# Fitting a helical minibinder to a Microbacterium endonuclease

How can a small helical protein grip a surface where oily side chains lie among charges of both signs? This site on an ATP-dependent endonuclease from an unclassified Microbacterium poses that problem, offering leucine, isoleucine and tryptophan alongside aspartate and arginine.

Target sequence: MTAGDAVEQRTVILFEGRSDRLAFEAVARRCWVSPDVVQLVDMGGITNLRTRVSALREADDAVRVLGLYDAAEEAYVIRILTDIGMLAGGATHPADVGFFGCERDLEAEVIRAAGAELVFETLAARGELERFRVFQGQPAQRGKPVDDQLHRFAGTAAGRKARFAADVIDVLPIDRMPPPLTALLRAALPAS

Starting binder, 63 residues: MSRSRGRKSRAERIMEELRPYLALAFIELVQAFKRQGFSREEAARRARRIIRRIARALEEALR

Predicted structure:
Amino acid sequence: MTAGDAVEQRTVILFEGRSDRLAFEAVARRCWVSPDVVQLVDMGGITNLRTRVSALREADDAVRVLGLYDAAEEAYVIRILTDIGMLAGGATHPADVGFFGCERDLEAEVIRAAGAELVFETLAARGELERFRVFQGQPAQRGKPVDDQLHRFAGTAAGRKARFAADVIDVLPIDRMPPPLTALLRAALPAS
Amino acid sequence: MSRSRGRKSRAERIMEELRPYLALAFIELVQAFKRQGFSREEAARRARRIIRRIARALEEALR
């Protein structure tokens, strides 16, 4: 229909926030995906999902809308996608319509994929490993598994929270990329 | 004479467009071999060999 652009279909990925977006950008870089393939949008919270999807589809009824969500949000995502008619007919799971869930959250996905030693290397490269060791020694943290300590530490400063997953992805062996992110990337590439 | 040596040919542009799909195929092959019981290192070696053969075939077909 659009005469002047020649773009056949727009693809938009909705992220709950900046950390998810930065992590996806890192996977896309590692897999050689051009930034022009897809529009990336931070929703400012999963509760904006209905508003964002509805606006996109009203503006362009052919748009492909994709997304990423945490495990705790799955019931909410299913409800919204059902209410707006995206989950219908044979499509019974968000993944059927381009919405992919983490087993827990993105930080947990990358910690599991990398293992603690690789995460320590990313913290060291940012000059934050010593700060983690001080945090790790706090009474509330001593006795916890290292992966739980890393997960909590990632969330204790806004700047760290924003870049933590992306930093890990930048050094992760490509065959260990988190499955929800590679599924999202595959969905974002043009179909035949 | 190096007049267009720094410029990407049509075949090179097509291969660049295919690179993301090859990267994803590599990832999927590694997972498939791991499900068959290969170690991660062996799965990666097998997957890489296959992807290199596919890439060579594509380059040949595009000449």
């Amino acid at each position: 229909m659009t005469a002047g652009d020649a773009v056949e279909q727009r693809t938009v990925i909705l992220f709950e926030g900046r950390s998810d977006r930065l992590a996806f950008e890192a996977v896309a870089r590692r897999c050689w995906v051009s930034p022009d393939v897809v529009q990336l949008v931070d929703m400012g919270g999963i509760t904006n999902l209905r508003t964002r999807v509805s606006a996109l589809r009203e503006a362009d009824d052919a748009v492909r809308v994709l997304g990423l969500y945490d495990a705790a949000e799955e019931a909410y995502v299913i409800r919204i996608l059902t209410d707006i008619g995206m989950l219908a007919g044979g499509a019974t799971h968000p993944a059927d319509v381009g919405f992919f869930g983490c087993e827990r959250d993105l930080e947990a996905e990358v910690i599991r994929a990398a293992g603690a030693e690789l995460v320590f290397e990313t913290l060291a490269a940012r000059g934050e490993l010593e700060r983690f060791r001080v945090f790790q020694g706090q009474p509330a943290q001593r006795g916890k598994p290292v992966d739980d300590q890393l997960h909590r530490f990632a969330g204790t400063a806004a700047g760290r929270k924003a870049r933590f997953a992306a930093d890990v992805i930048d050094v992760l062996p490509i065959d260990r990329m988190p499955p929800p992110l590679t599924a999202l990337l595959r969905a974002a590439l043009p179909a035949s | 004479m190096s007049r267009s040596r720094g410029r990407k040919s049509r075949a090179e542009r097509i291969m660049e467009e295919l690179r993301p799909y090859l990267a994803l195929a590599f990832i999927e092959l590694v997972q498939a071999f791991k499900r068959q019981g290969f170690s991660r290192e062996e799965a990666a070696r097998r997957a890489r060999r296959i992807i290199r053969r596919i890439a060579r075939a594509l380059e040949e077909a595009l000449r």

The binder's first helix runs across the target's Cys31, Trp32, Val33, Ile174, Arg186 and Leu189, while its second helix meets the loop bearing Asp175 and Arg176. All structures and outcomes here are computed from models of the complex, not measured. Each candidate is made from the incumbent, the best design so far, and compared with it.

## 1. Glu28Asp and Arg40Gln

What happens when the binder takes Glu28Asp in its first helix and Arg40Gln in its second? The pair is predicted to be helpful, and this candidate becomes the incumbent.

Asp28 keeps the salt bridge to the target's Arg186. Arg40 pairs with the target's Asp175 but also brings positive charge near Arg176. Neutral Gln40 still lies against Arg176 and hydrogen-bonds to the side chain and backbone of Asp175. The binder's Ile27 also gains contact with Met177 and Thr182, and its Ala44 with Asp175. Relief of repulsion is a plausible benefit, although this comparison cannot separate the mutations.

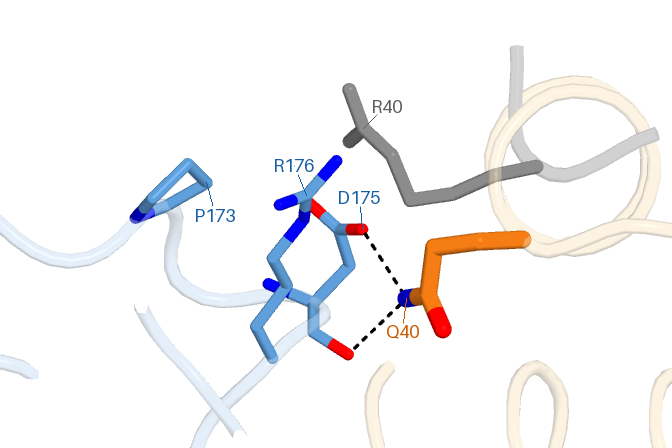
Arg40Gln beside the target's Pro173, Asp175 and Arg176, with the old side chain gray, the new one orange and target residues blue. Dashes in these pictures mark polar contacts in a single prediction; the text counts only contacts that most of the models share.

## 2. Ala44Glu

How does Ala44Glu, in the second helix, fare? It comes out behind in the prediction and is dropped.

Ala44 rests its methyl group against the target's Asp175. Glutamate puts a second negative charge there, which probably repels the loop. The binder's Ile27 picks up Asp175, but Phe26 loses it, and Leu24 parts from the target's Leu185 and Leu189.

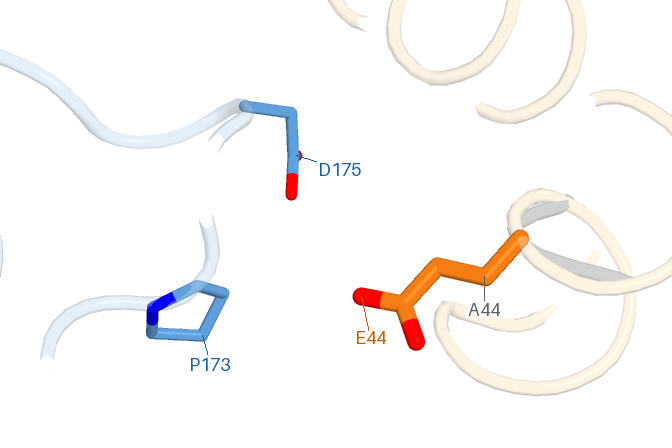
Ala44Glu near the target's Pro173 and Asp175, with the old binder laid onto the new pose.

## 3. Asp28Glu

What follows from Asp28Glu, which restores the original residue? The candidate is superior by the score and takes over as incumbent.

Either acid forms the salt bridge with the target's Arg186, but glutamate's extra methylene may let the helix settle more comfortably. The binder's Gln31 now touches Pro179 and hydrogen-bonds to Thr182, while Pro20 loses Leu189. Only Arg40Gln now distinguishes this design from the start, so that mutation appears to account for the first gain.

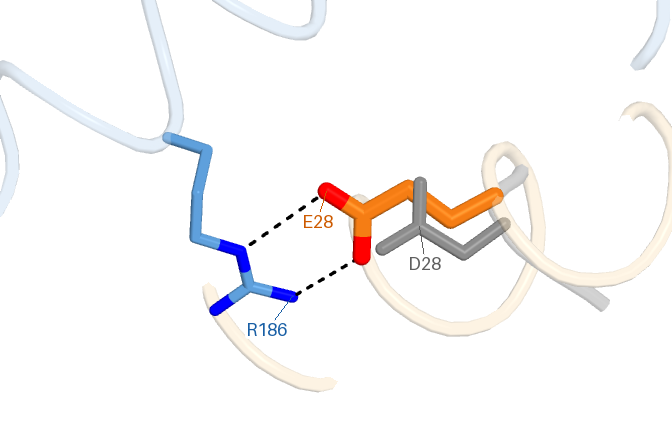
Asp28Glu with the target's Arg186.

## 4. Pro20Phe and Leu24His

What do Pro20Phe and Leu24His, a helical turn apart, do together? They are predicted to be very harmful, and neither is kept.

In the incumbent, Pro20 lies against the target's Trp32 and Val33, and Leu24 nestles among Thr182, Leu185, Arg186 and Leu189. The candidate has no reliable docked position, so its contacts cannot be read. Phenylalanine's bulk or histidine's polarity could each spoil the fit.

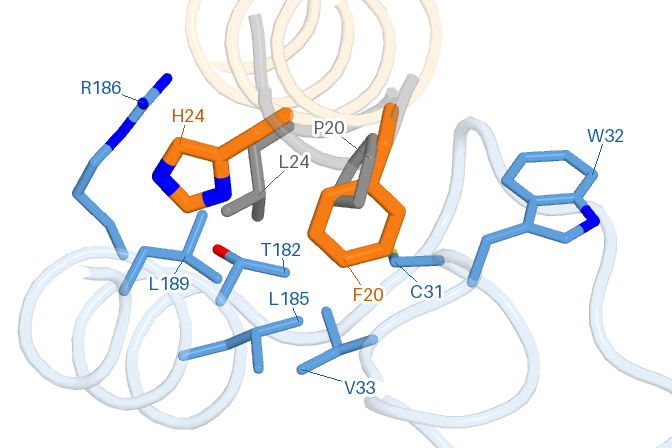
Pro20Phe and Leu24His laid onto the earlier pose, near the target's Trp32, Val33, Thr182, Leu185, Arg186 and Leu189.

## 5. Ala23Ile

Where does Ala23Ile, in the first helix, leave the design? It is predicted to be harmless but no advance, so alanine stays.

Isoleucine keeps alanine's contacts with the target's Cys31 and Trp32 and reaches Ile174 as well. Meanwhile the binder's Pro20 loses Trp32, and Gln31 loses its hydrogen bond to Thr182. The gain and the losses may simply cancel.

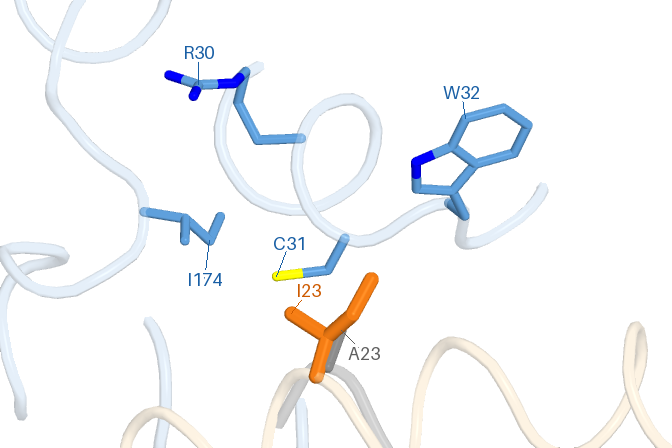
Ala23Ile among the target's Arg30, Cys31, Trp32 and Ile174.

## 6. Glu28Met and Gln31His

How does a candidate carrying Glu28Met and Gln31His compare? It is inferior by the score, and the incumbent stands.

Met28 can lean on the target's Arg186 but cannot pair with its charge. His31 touches Pro179 and Thr182, exchanging glutamine's hydrogen bond to Thr182 for one to the Met177 backbone. The binder's Leu24 also loses Thr182. The missing salt bridge is a reasonable suspect, though either mutation could be responsible.

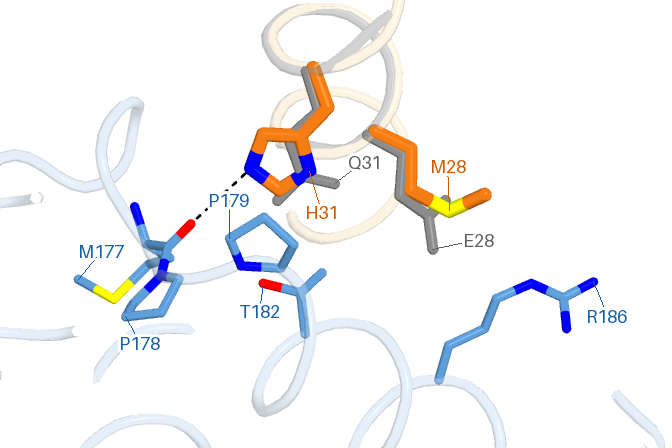
Glu28Met and Gln31His with the target's Met177, Pro179, Thr182 and Arg186.

## 7. Leu24Ala

What is the effect of Leu24Ala alone? The candidate comes out far behind in the prediction and is discarded.

Leucine occupies the patch formed by the target's Thr182, Leu185, Arg186 and Leu189. With only a methyl group there, the model cannot place the binder with confidence. Alanine suits helices well, so the likelier cause is the loss of buried hydrophobic surface.

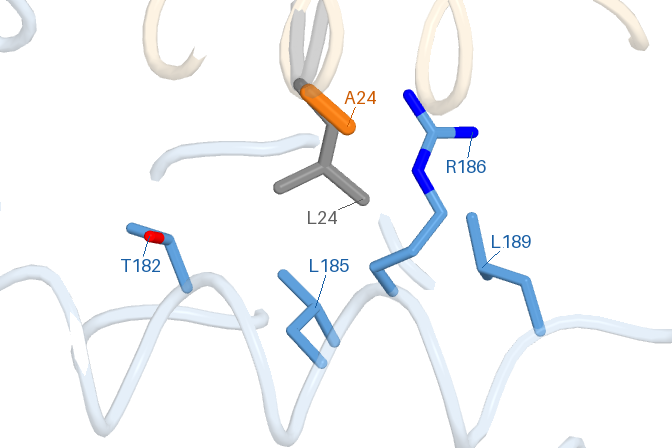
Leu24Ala laid onto the earlier pose, facing the target's Thr182, Leu185, Arg186 and Leu189.

## 8. Ile27Gly and Glu28Phe

What comes of mutating two neighbors, Ile27Gly and Glu28Phe? The result is far inferior by the score, and both are set aside.

No dependable binding arrangement emerges. Glycine removes the side chain that meets the target's Ile174, Met177 and Thr182, and it tends to loosen helices. Phenylalanine removes the charge that pairs with Arg186. Their shares of the damage cannot be told apart.

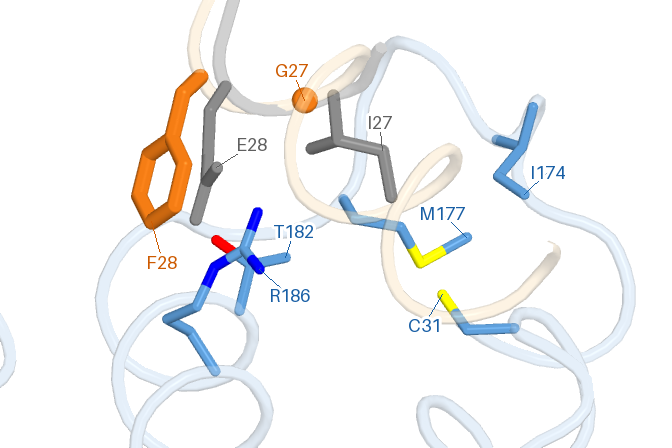
Ile27Gly and Glu28Phe laid onto the earlier pose, near the target's Ile174, Met177, Thr182 and Arg186.

## 9. Ser2Pro

What about Ser2Pro, in the loop at the binder's N-terminus? The prediction puts it about level with the incumbent, and it is not adopted.

Neither serine nor proline makes lasting contact with the target, which fits the lack of effect. The binder's Pro20 regains Leu189 without any evident benefit.

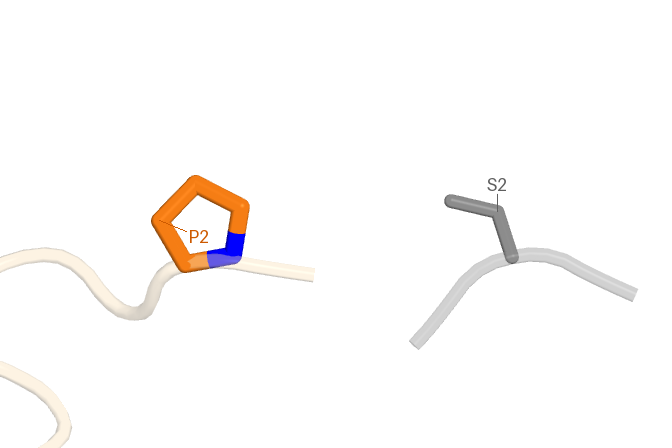
Ser2Pro, with the old binder laid onto the new pose and no target residue near enough to draw.

## 10. Ala23Thr

How does the design respond to Ala23Thr? It comes out ahead in the prediction, making this candidate the new incumbent.

Threonine keeps the target's Cys31, gives up Trp32 and gains Ile174. Isoleucine also reaches Ile174, so that contact alone cannot explain the improvement. The smaller branched side chain may get there without disturbing the binder's Pro20 and Gln31. No hydrogen bond from its hydroxyl is evident.

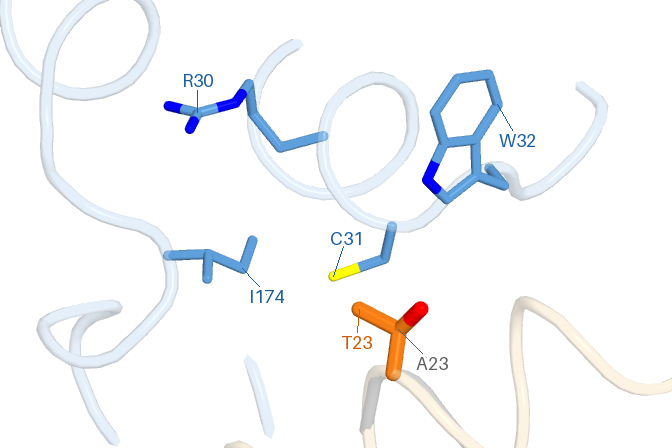
Ala23Thr among the target's Arg30, Cys31, Trp32 and Ile174.

## 11. Val30Arg

What does Val30Arg do in the first helix? It is predicted to be severely harmful, and valine is retained.

Val30 sits against the target's Asp175, so arginine might seem to offer a salt bridge. Instead, the modelled docking becomes uncertain. Perhaps the long side chain lacks room or comes too near the target's Arg176. A nearby opposite charge helps only if the geometry allows pairing.

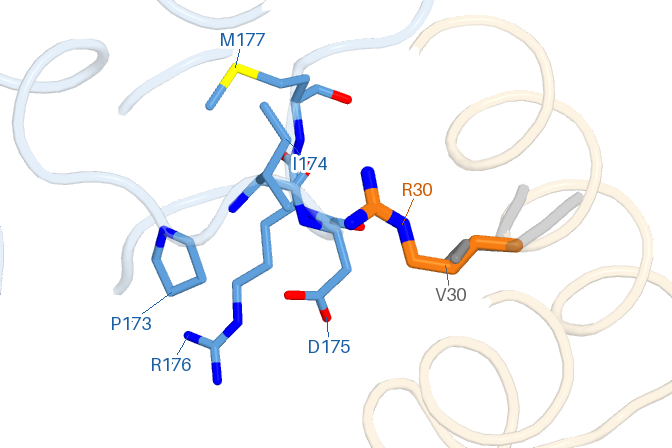
Val30Arg laid onto the earlier pose, beside the target's loop from Pro173 to Met177.

## 12. Leu24Arg and Gln40Leu

How do Leu24Arg and Gln40Leu perform as a pair? They come out far behind in the prediction and are not carried forward.

The binder adopts a different pose. Arg24 leaves leucine's patch, lands near the like charge of the target's Arg30 and hydrogen-bonds to the Asp170 backbone. Leu40, whose side chain cannot make glutamine's hydrogen bonds to Asp175, meets the target's Leu129 instead. Either mismatch could drive the move.

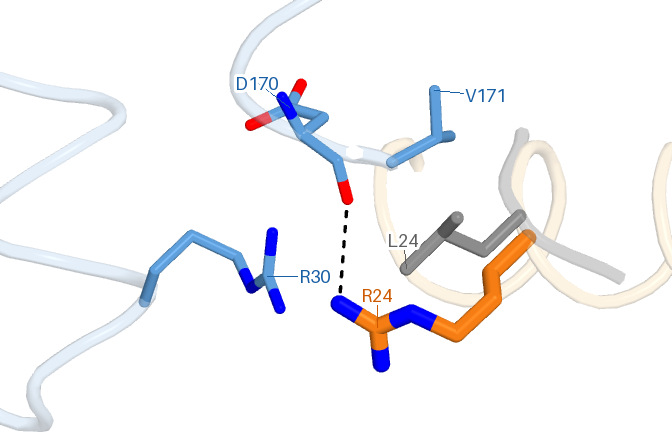
Leu24Arg near the target's Arg30, Asp170 and Val171, with the old binder laid onto the new pose.

## 13. Phe26Met

What changes with Phe26Met, an exchange of hydrophobic residues? The candidate is inferior by the score, so phenylalanine remains.

The ring covers the target's Ile174 and Asp175, whereas methionine only grazes them. The binder's Val30 loses Asp175 too, and a new salt bridge from its Arg48 to Asp175 does not make up the difference. A broad, rigid side chain seems to suit this loop better than a slender, flexible one.

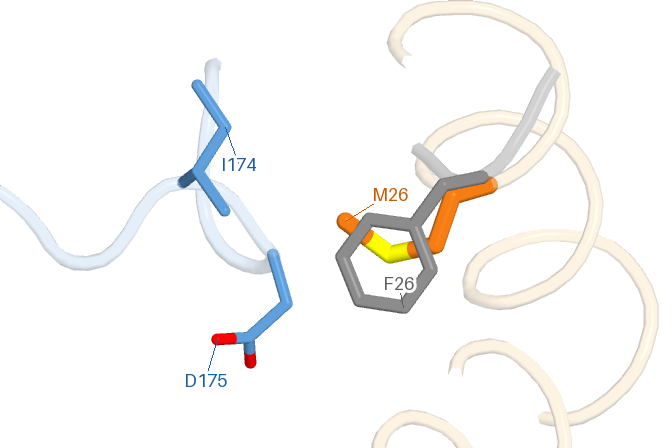
Phe26Met against the target's Ile174 and Asp175.

## 14. Gln31Asn

What results from shortening an amide side chain with Gln31Asn? The mutation is predicted to be harmful and is rejected.

Glutamine touches the target's Pro179 and hydrogen-bonds to Thr182. Asparagine hardly reaches Pro179 and lacks that bond. Since the functional group is the same, length is the likely issue.

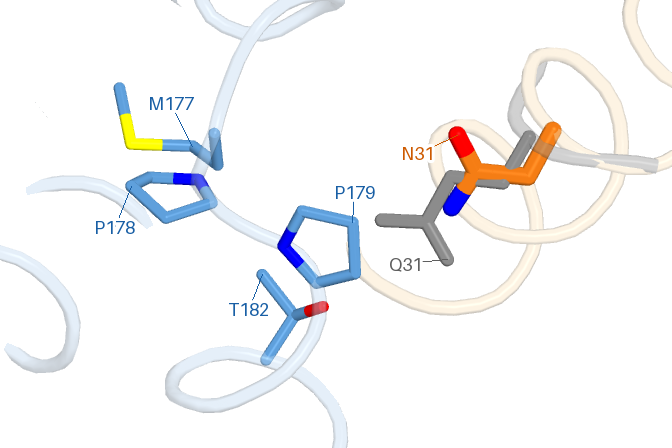
Gln31Asn near the target's Met177, Pro178, Pro179 and Thr182.

## 15. Leu24Met

How does Leu24Met measure up? It comes out behind in the prediction, leaving the incumbent in place.

Methionine keeps the target's Thr182, Leu185 and Arg186 but trades Leu189 for Cys31. It resembles leucine in size and hydrophobicity, which suggests that leucine's branched shape matters too.

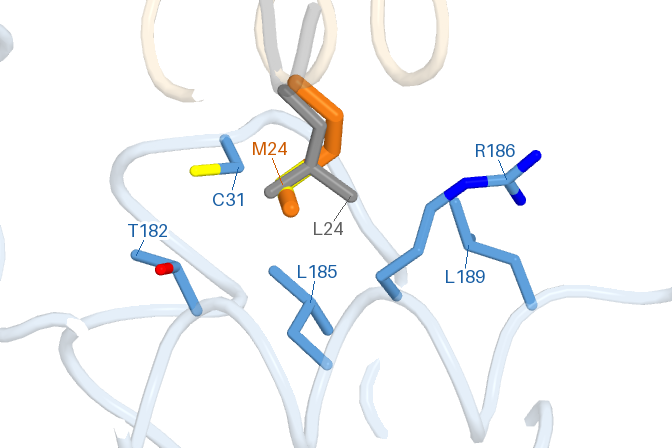
Leu24Met among the target's Cys31, Thr182, Leu185, Arg186 and Leu189.

## 16. Glu28Gln and Ala44Tyr

What is the joint effect of Glu28Gln and Ala44Tyr? The candidate is much inferior by the score, and neither mutation is retained.

The model finds no trustworthy placement. Gln28 lacks the charge for a salt bridge to the target's Arg186, while Tyr44 puts a large ring where alanine sits close to Asp175. Lost attraction, crowding or both may be responsible.

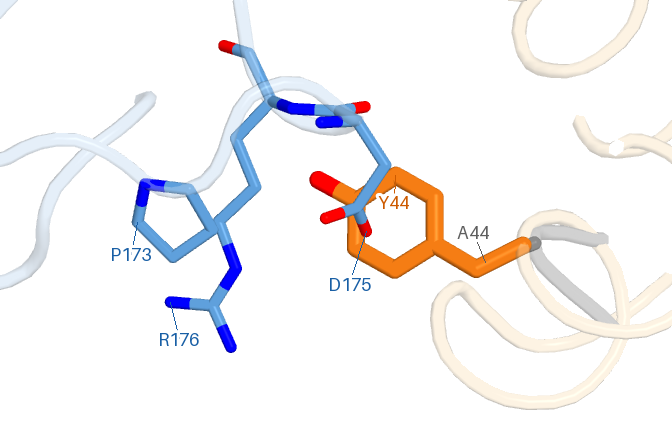
Ala44Tyr laid onto the earlier pose, near the target's Pro173, Asp175 and Arg176.

## 17. Leu24Phe

How does Leu24Phe turn out? It is predicted to be strongly harmful, and leucine stays.

Phenylalanine touches the same target residues as leucine: Thr182, Leu185, Arg186 and Leu189. Farther along, however, the binder's Ile27 loses Met177, and Gln31 loses both Pro179 and its hydrogen bond to Thr182. The larger ring may prop the helix away from the surface, preserving its own contacts at its neighbors' expense.

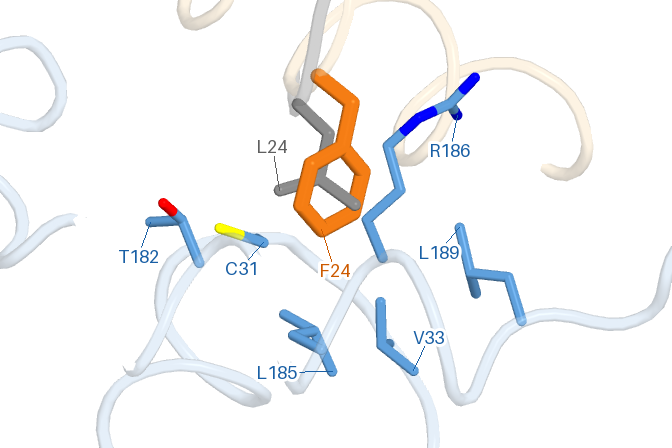
Leu24Phe among the target's Cys31, Val33, Thr182, Leu185, Arg186 and Leu189.

## What this target wants

The best design is candidate 10, which differs from the start by Ala23Thr and Arg40Gln. It comes out far ahead of the start in the prediction, with a confidently modelled interface.

Final sequence: MSRSRGRKSRAERIMEELRPYLTLAFIELVQAFKRQGFSQEEAARRARRIIRRIARALEEALR

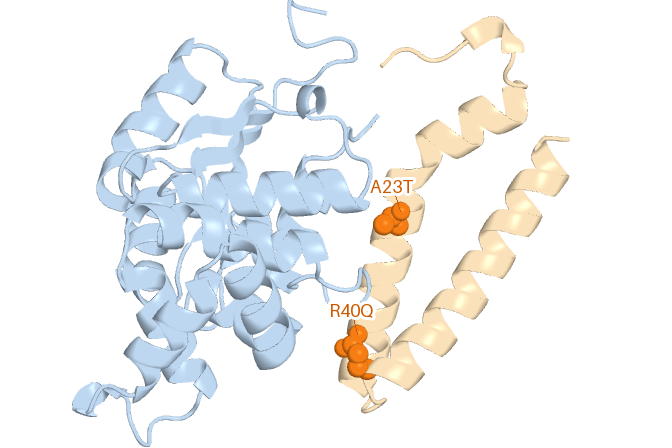
The final complex, with the target pale blue, the binder pale orange and side chains that differ from the start as orange spheres.

The predictions favor a closely fitted hydrophobic face on the binder's first helix. Leucine at position 24 is the clearest preference, since smaller, unbranched and aromatic replacements each fare worse. Phe26 and Ile27 cover the target's Ile174 region, and threonine at 23 does better than alanine or isoleucine. Arg19, Pro20 and Tyr21 extend the interface to the target's Trp32, Val33, Leu189 and Pro190, though none is tested alone.

Among polar contacts, the predictions favor sufficient reach: glutamate at 28 for the target's Arg186, and glutamine at 31 for Thr182. Beside the target's adjoining Asp175 and Arg176, they favor a neutral hydrogen-bonding glutamine at 40 and compact, uncharged residues at 30 and 44. The changes to avoid are arginine at 30, glutamate at 44, methionine at 26, shorter side chains at 28 or 31, and altering the size or shape of Leu24.